The starting design is a 125-residue nanobody (VHH) that sits with all three CDR loops against a largely helical face of its target, a predicted acetyltransferase from Pseudomonadota. Every structure and binding outcome described here comes from computation, and none from experiment.

Target sequence: MLIAKLAKEHDKSGFDCENEALNRFIRQQASQLLKRHETVIYGAIDNNRLAGFYTLSACQIMQSDDTELLKRQSPHSPIGCVLLGRLAVDKAYKGRRLGADLLLHAMQTAKKLSQMMGLAFVIVDAKDDTAKAFYERFGFVELSQHPLRLCYAIKDIPNF

Starting nanobody: QVQLQESGGGLVQAGGSLRLSCAASGGTSDLIVMGWFRQAPGKEREFVAASGLSNRFTYYADSVRGRFTISRDNAKNTVYLEMNSLKPEDTAVYYCAASKKLPRTLSDPSLYDFWGQGTQVTVSS

Residues are numbered sequentially along each chain, without an antibody numbering scheme. In the model, CDR1 lies by target R97, R137 and F138. CDR2 covers the target helix bearing A100, D101, L104 and H105, where binder S54 hydrogen-bonds to D101 and binder R56 forms a salt bridge with it. In CDR3, L102 and L106 rest against P158 and F160 at the end of the target chain, and binder R104 pairs with target D156. This design is the first parent sequence, the one a variant must beat to be carried forward.

## Round 1: D30->Y

D30->Y in the binder's CDR1 is expected to raise affinity for the target. The aspartate offers only a backbone hydrogen bond to target R137. Tyrosine keeps that bond and also lies against target R97, R137 and F138, while binder F57 picks up a contact with target Q108. An acid might seem the natural partner for two arginines, but their long chains and flat tips also suit an aromatic ring, which probably explains the gain. Y30 joins the parent sequence.

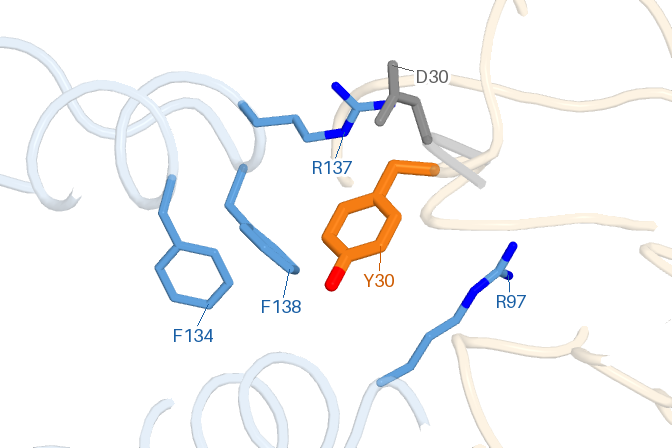
D30->Y, with the old side chain in gray, the new one in orange, and target R97, F134, R137 and F138 in blue. Dashes in these pictures mark polar contacts in a single prediction; some don't hold up in repeat predictions, and the text doesn't count them.

## Round 2: F57->Y

The F57->Y variant is set against the parent sequence, and its predicted binding is inferior. In CDR2, F57 touches target L104, H105, Q108 and F160. Tyrosine trades the Q108 contact for one with target D101 and adds a hydrogen bond to the backbone of H105. A hydroxyl must shed water to enter an interface, and in this setting the new bond may not repay that cost. The parent keeps F57.

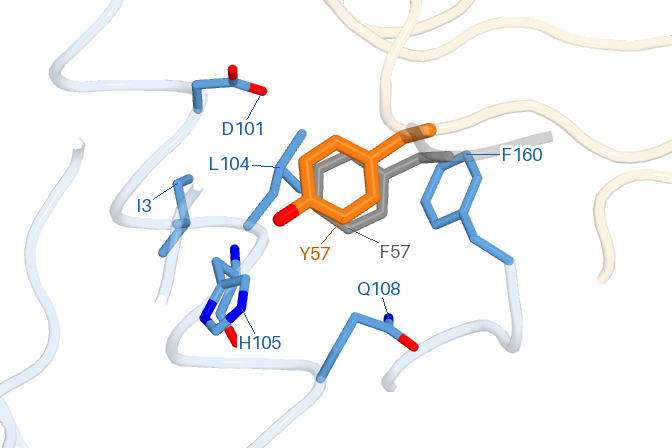
F57->Y among target D101, L104, H105, Q108 and F160.

## Round 3: Positions 29, 53, 58 and 102

The combination of S29->R, L53->I, T58->I and L102->I is predicted to be very unfavorable for binding. In the parent, S29 makes a backbone hydrogen bond to target R97, and T58 grazes target F160. Binder L53 meets target A100, L104 and F138, and binder L102 meets target L104, P158 and F160.

The variant cannot be placed reliably on the target, so its contacts are unknown. Isoleucine branches closer to the backbone than leucine and may fit these surfaces poorly, but no single mutation can be blamed. All four are dropped.

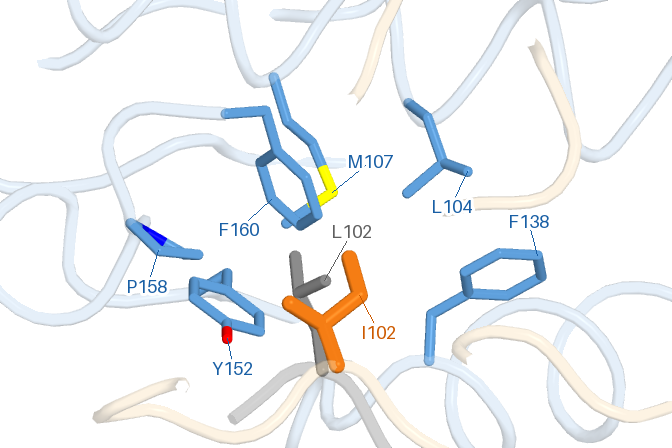
L102->I beside target L104, M107, F138, P158 and F160.

## Round 4: Y59->F

The computed outcome of Y59->F is a large loss of binding relative to the parent. Y59, in CDR2, only brushes target N159, yet removing its hydroxyl leaves the nanobody without a dependable binding position. So faint a contact does not explain the size of the loss. Y59 stays.

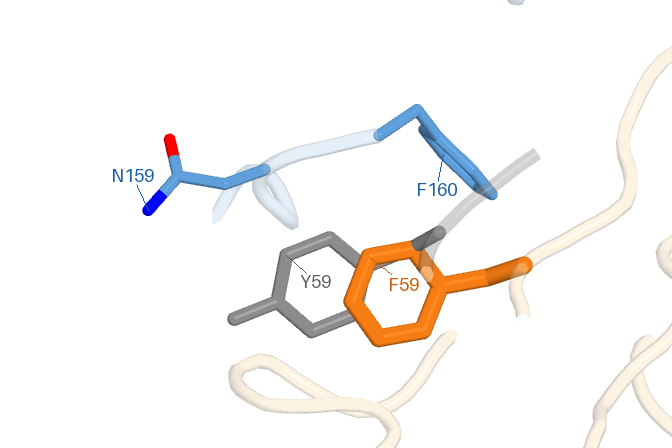
Y59->F near target N159 and F160.

## Round 5: Positions 29, 30, 32 and 59

With S29->F, Y30->T, I32->V and Y59->W pitted against the parent sequence, the predicted advantage goes to the parent by a wide margin. No trustworthy arrangement of the complex emerges. The set removes the ring that covers target R97, R137 and F138, shortens binder residue 32 where it meets F138, and adds bulk at binder positions 29 and 59. Lost CDR1 packing is one plausible cause, but the effects cannot be separated, and the parent stands.

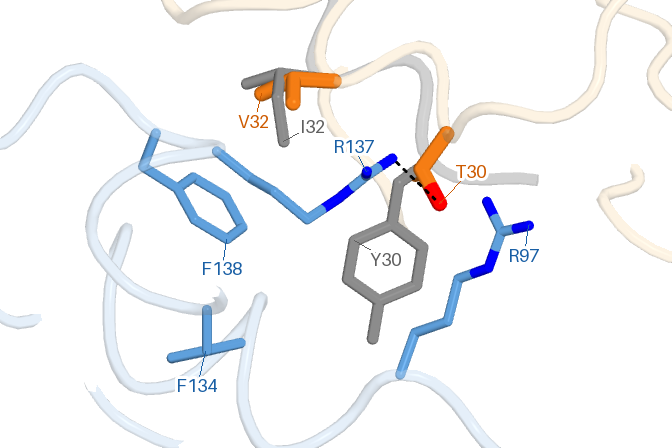
Y30->T and I32->V facing target R97, F134, R137 and F138.

## Round 6: Positions 28, 32, 52 and 103

Together, T28->P, I32->H, G52->Y and P103->E are expected to lower affinity sharply. In the parent, T28 has no stable partner, I32 rests on target F138, and G52 and P103 skim target F160 and P158, respectively. The variant's placement is uncertain. Moving prolines in or out can reshape a loop, and a tyrosine may find no room where glycine sat, though neither idea is tested alone. Nothing is carried forward.

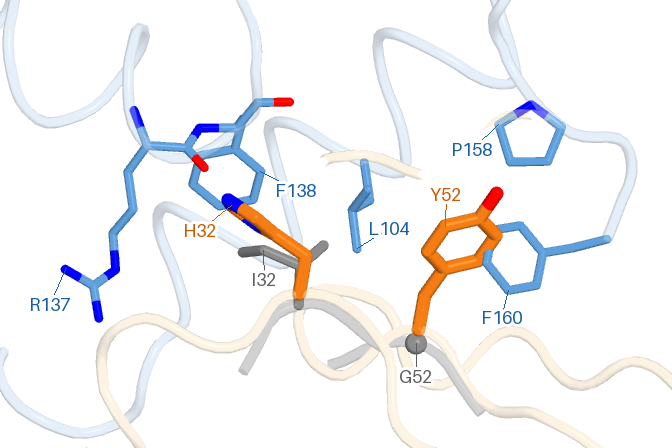
I32->H and G52->Y, laid onto the parent's pose, with target L104, R137, F138, P158 and F160.

## Round 7: R56->W

Compared with the parent sequence, the R56->W variant is far inferior in modelled binding. Binder R56 forms a salt bridge with target D101, hydrogen-bonds to the backbone of target M1 and lies along target I3. With tryptophan, the model finds no convincing fit. A large ring could supply packing but has no positive charge, so the arginine's polar interactions are probably what is missed. R56 is retained.

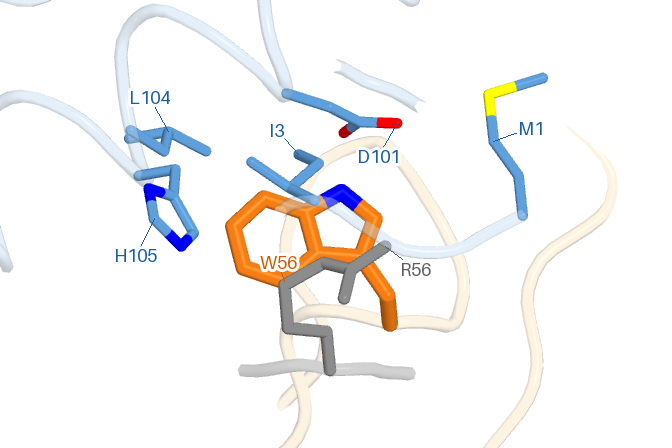
R56->W beside target M1, I3, D101, L104 and H105.

## Round 8: Positions 30, 52, 57 and 102

As a group, Y30->I, G52->L, F57->G and L102->T are strongly unfavorable for predicted binding, and the complex cannot be modelled with confidence. The binder loses its ring against target R97, R137 and F138, along with two hydrophobic side chains, F57 and L102, that both cover target L104 and F160. Stripping away so much packing is a likely cause, although crowding at binder position 52 could contribute. The parent is unchanged.

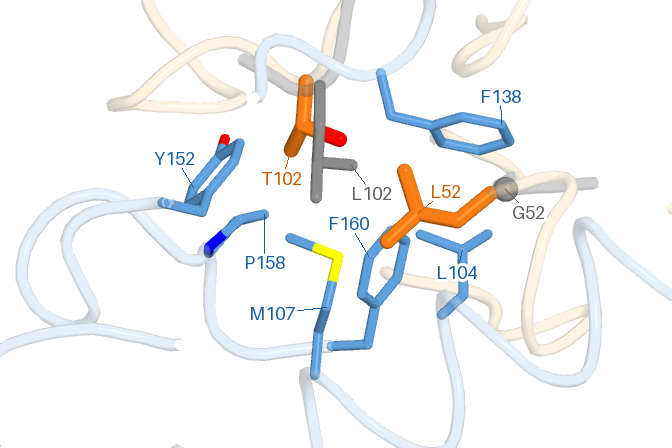
L102->T and G52->L, laid onto the parent's pose, near target L104, M107, F138, P158 and F160.

## Round 9: I32->D

The predicted result of I32->D is a steep loss of binding. Isoleucine gives target F138 a nonpolar neighbor, whereas the aspartate variant has no reliable bound position. Holding a carboxylate against a phenyl ring, away from water, is probably costly, and the nearby target R137 does not appear to compensate. The mutation is discarded.

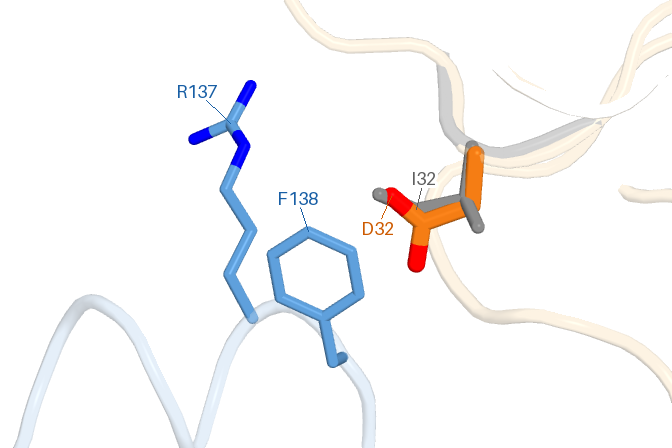
I32->D, laid onto the parent's pose, next to target R137 and F138.

## Round 10: R56->G

Between R56->G and the parent sequence, computed binding heavily favors the parent. Glycine makes no lasting contact, so the arginine's links to target M1, I3 and D101 vanish. The neighbors change too: binder S54 loses its hydrogen bond to D101, and binder L53 shifts from target F138 to R97. Since both a bulky and a minimal replacement fare badly, R56 seems to anchor CDR2 through its particular charge and reach. It stays.

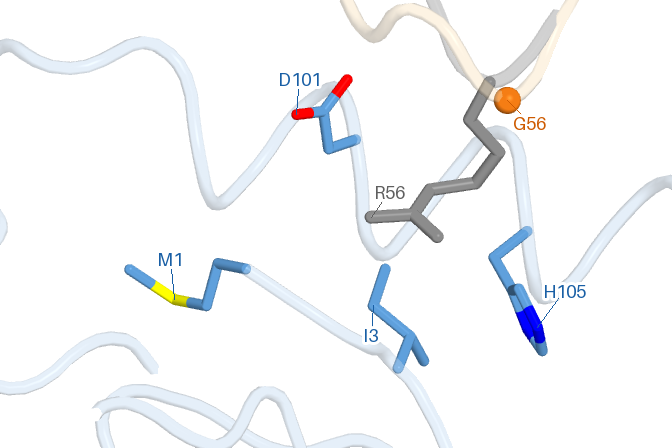
R56->G with target M1, I3, D101 and H105.

## Round 11: I32->L

I32->L in the binder is expected to raise affinity for the target. Leucine rests on target F138 just as isoleucine does, and the only other change is that binder L102 loses contact with target F160. The contacts therefore do not explain the gain, though leucine's different branching may fit the ring more comfortably. The parent sequence now carries Y30 and L32.

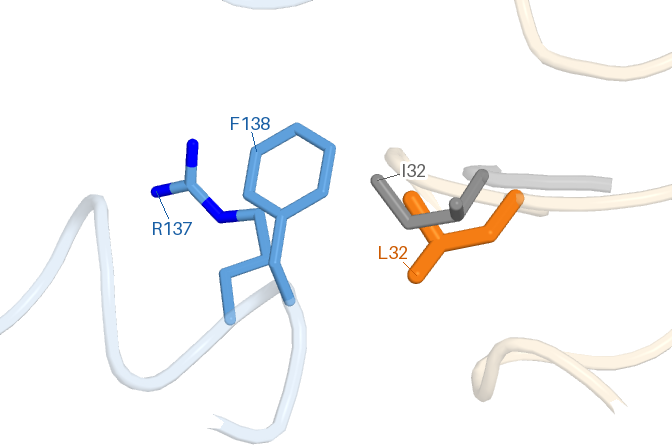
I32->L next to target R137 and F138.

## Round 12: N55->G

Set against the updated parent, the N55->G variant shows inferior predicted binding. Neither residue holds a contact with the target, but nearby binder L53 again swaps target F138 for R97. Glycine may loosen CDR2, which would let a position with no partner of its own affect the interface. N55 is kept.

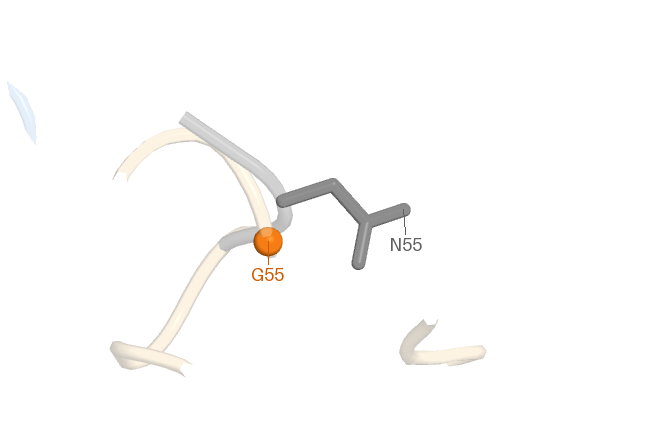
N55->G, with no target residue close enough to draw.

## Round 13: K101->R

K101->R in the binder's CDR3 is predicted to be neutral for binding. Neither lysine nor arginine engages the target steadily here, and the positive charge is preserved, which is consistent with the tie. The parent keeps K101.

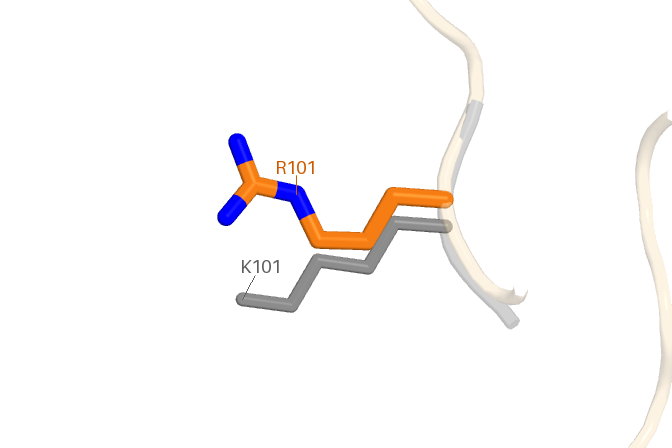
Binder K101->R, with no target residue near enough to show.

## Round 14: S51->K

The modelled outcome of S51->K is a large loss of binding. This CDR2 serine only just reaches target F160, and the lysine variant yields no credible bound arrangement. The original contact explains little, but a long, charged side chain may be hard to house at the base of the loop. S51 remains.

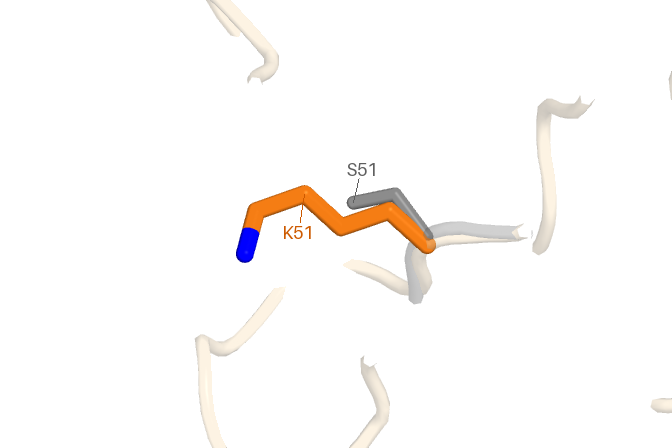
S51->K, laid onto the parent's pose, with no target residue within drawing range.

## Round 15: T58->W

For T58->W versus the parent sequence, the predicted advantage lies overwhelmingly with the parent. Threonine makes glancing contact with target F160, and with tryptophan the nanobody's position becomes uncertain. The larger side chain may disturb CDR2, which would also fit the poor showing of the set containing T58->I, but the contacts leave the cause open. T58 is retained.

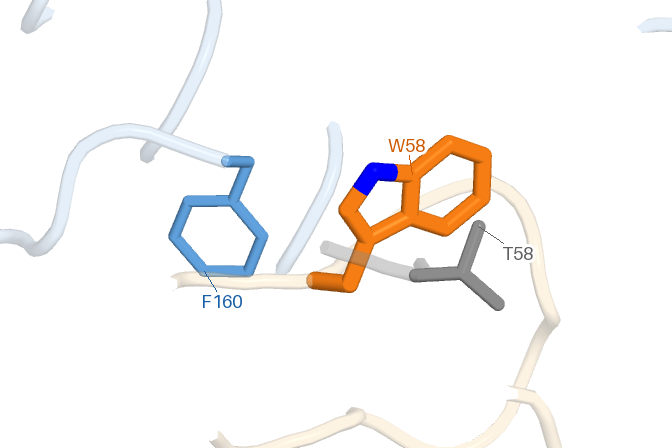
T58->W near target F160.

## Round 16: Positions 31, 53, 57 and 101

Together, L31->F, L53->V, F57->Y and K101->R are expected to raise affinity greatly. Binder F31 lightly touches target R97, where L31 has no steady contact. L53 in this parent rests on target F138, whereas V53 sits against target A100, D101 and L104. Binder Y57 gives up target Q108 but keeps the ring's contacts with target D101, L104, H105 and F160, and it adds hydrogen bonds to the D101 side chain and the backbones of D101 and H105. Binder R101, unlike the lysine, hydrogen-bonds to the backbone of target E136.

Elsewhere in the binder, Y30 gains contact with target A100 and recovers its backbone bond to target R137, L32 also reaches R137, and Y59 loses its packing against target F160.

On its own, F57->Y is predicted to weaken an earlier parent, and K101->R to change nothing. Perhaps the smaller valine lets CDR2 settle where the tyrosine hydroxyl is better satisfied, but the credit belongs to the combination. All four mutations are carried forward.

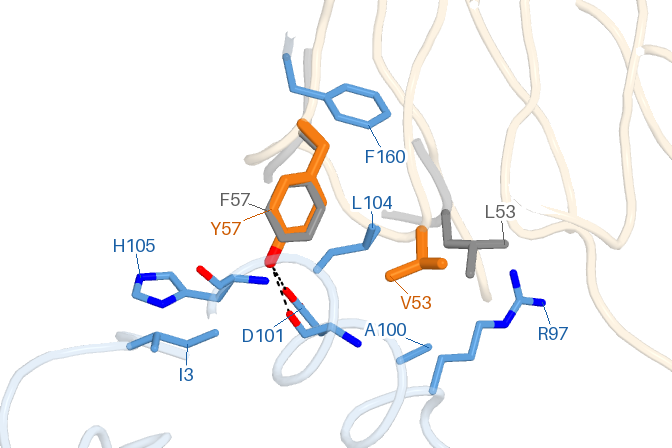
F57->Y and L53->V against target A100, D101, L104, H105 and F160.

## The resulting design

The best design overall carries D30->Y, L31->F, I32->L, L53->V, F57->Y and K101->R. Its interface is modelled with confidence, and it is predicted to bind far better than the starting nanobody.

Final sequence: QVQLQESGGGLVQAGGSLRLSCAASGGTSYFLVMGWFRQAPGKEREFVAASGVSNRYTYYADSVRGRFTISRDNAKNTVYLEMNSLKPEDTAVYYCAASKRLPRTLSDPSLYDFWGQGTQVTVSS

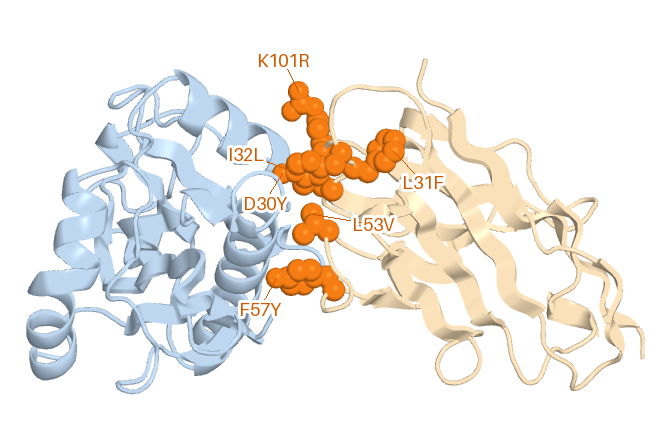
The whole final complex, with the target in pale blue, the binder in pale orange, and side chains that differ from the start as orange spheres.

Around target R97, R137 and F138, the predictions favor packing from CDR1: an aromatic ring at binder position 30 and a leucine at 32. At target D101, they favor a polar network from binder S54, R56 and Y57, with the tyrosine preferred only in the company of F31, V53 and R101. Along the target's hydrophobic patch of L104, M107, F138, P158 and F160, the best design retains binder L102 and L106, flanked by the salt bridge from binder R104 to target D156, although none of these three is tested alone.

The predictions argue against an acid at binder position 32, glycine at 55, lysine at 51, tryptophan at 58 and removal of the Y59 hydroxyl, so even lightly engaged CDR2 positions deserve caution. Above all, they favor keeping the binder's arginine at 56 paired with target D101, with closely fitting hydrophobic side chains on the neighboring surface.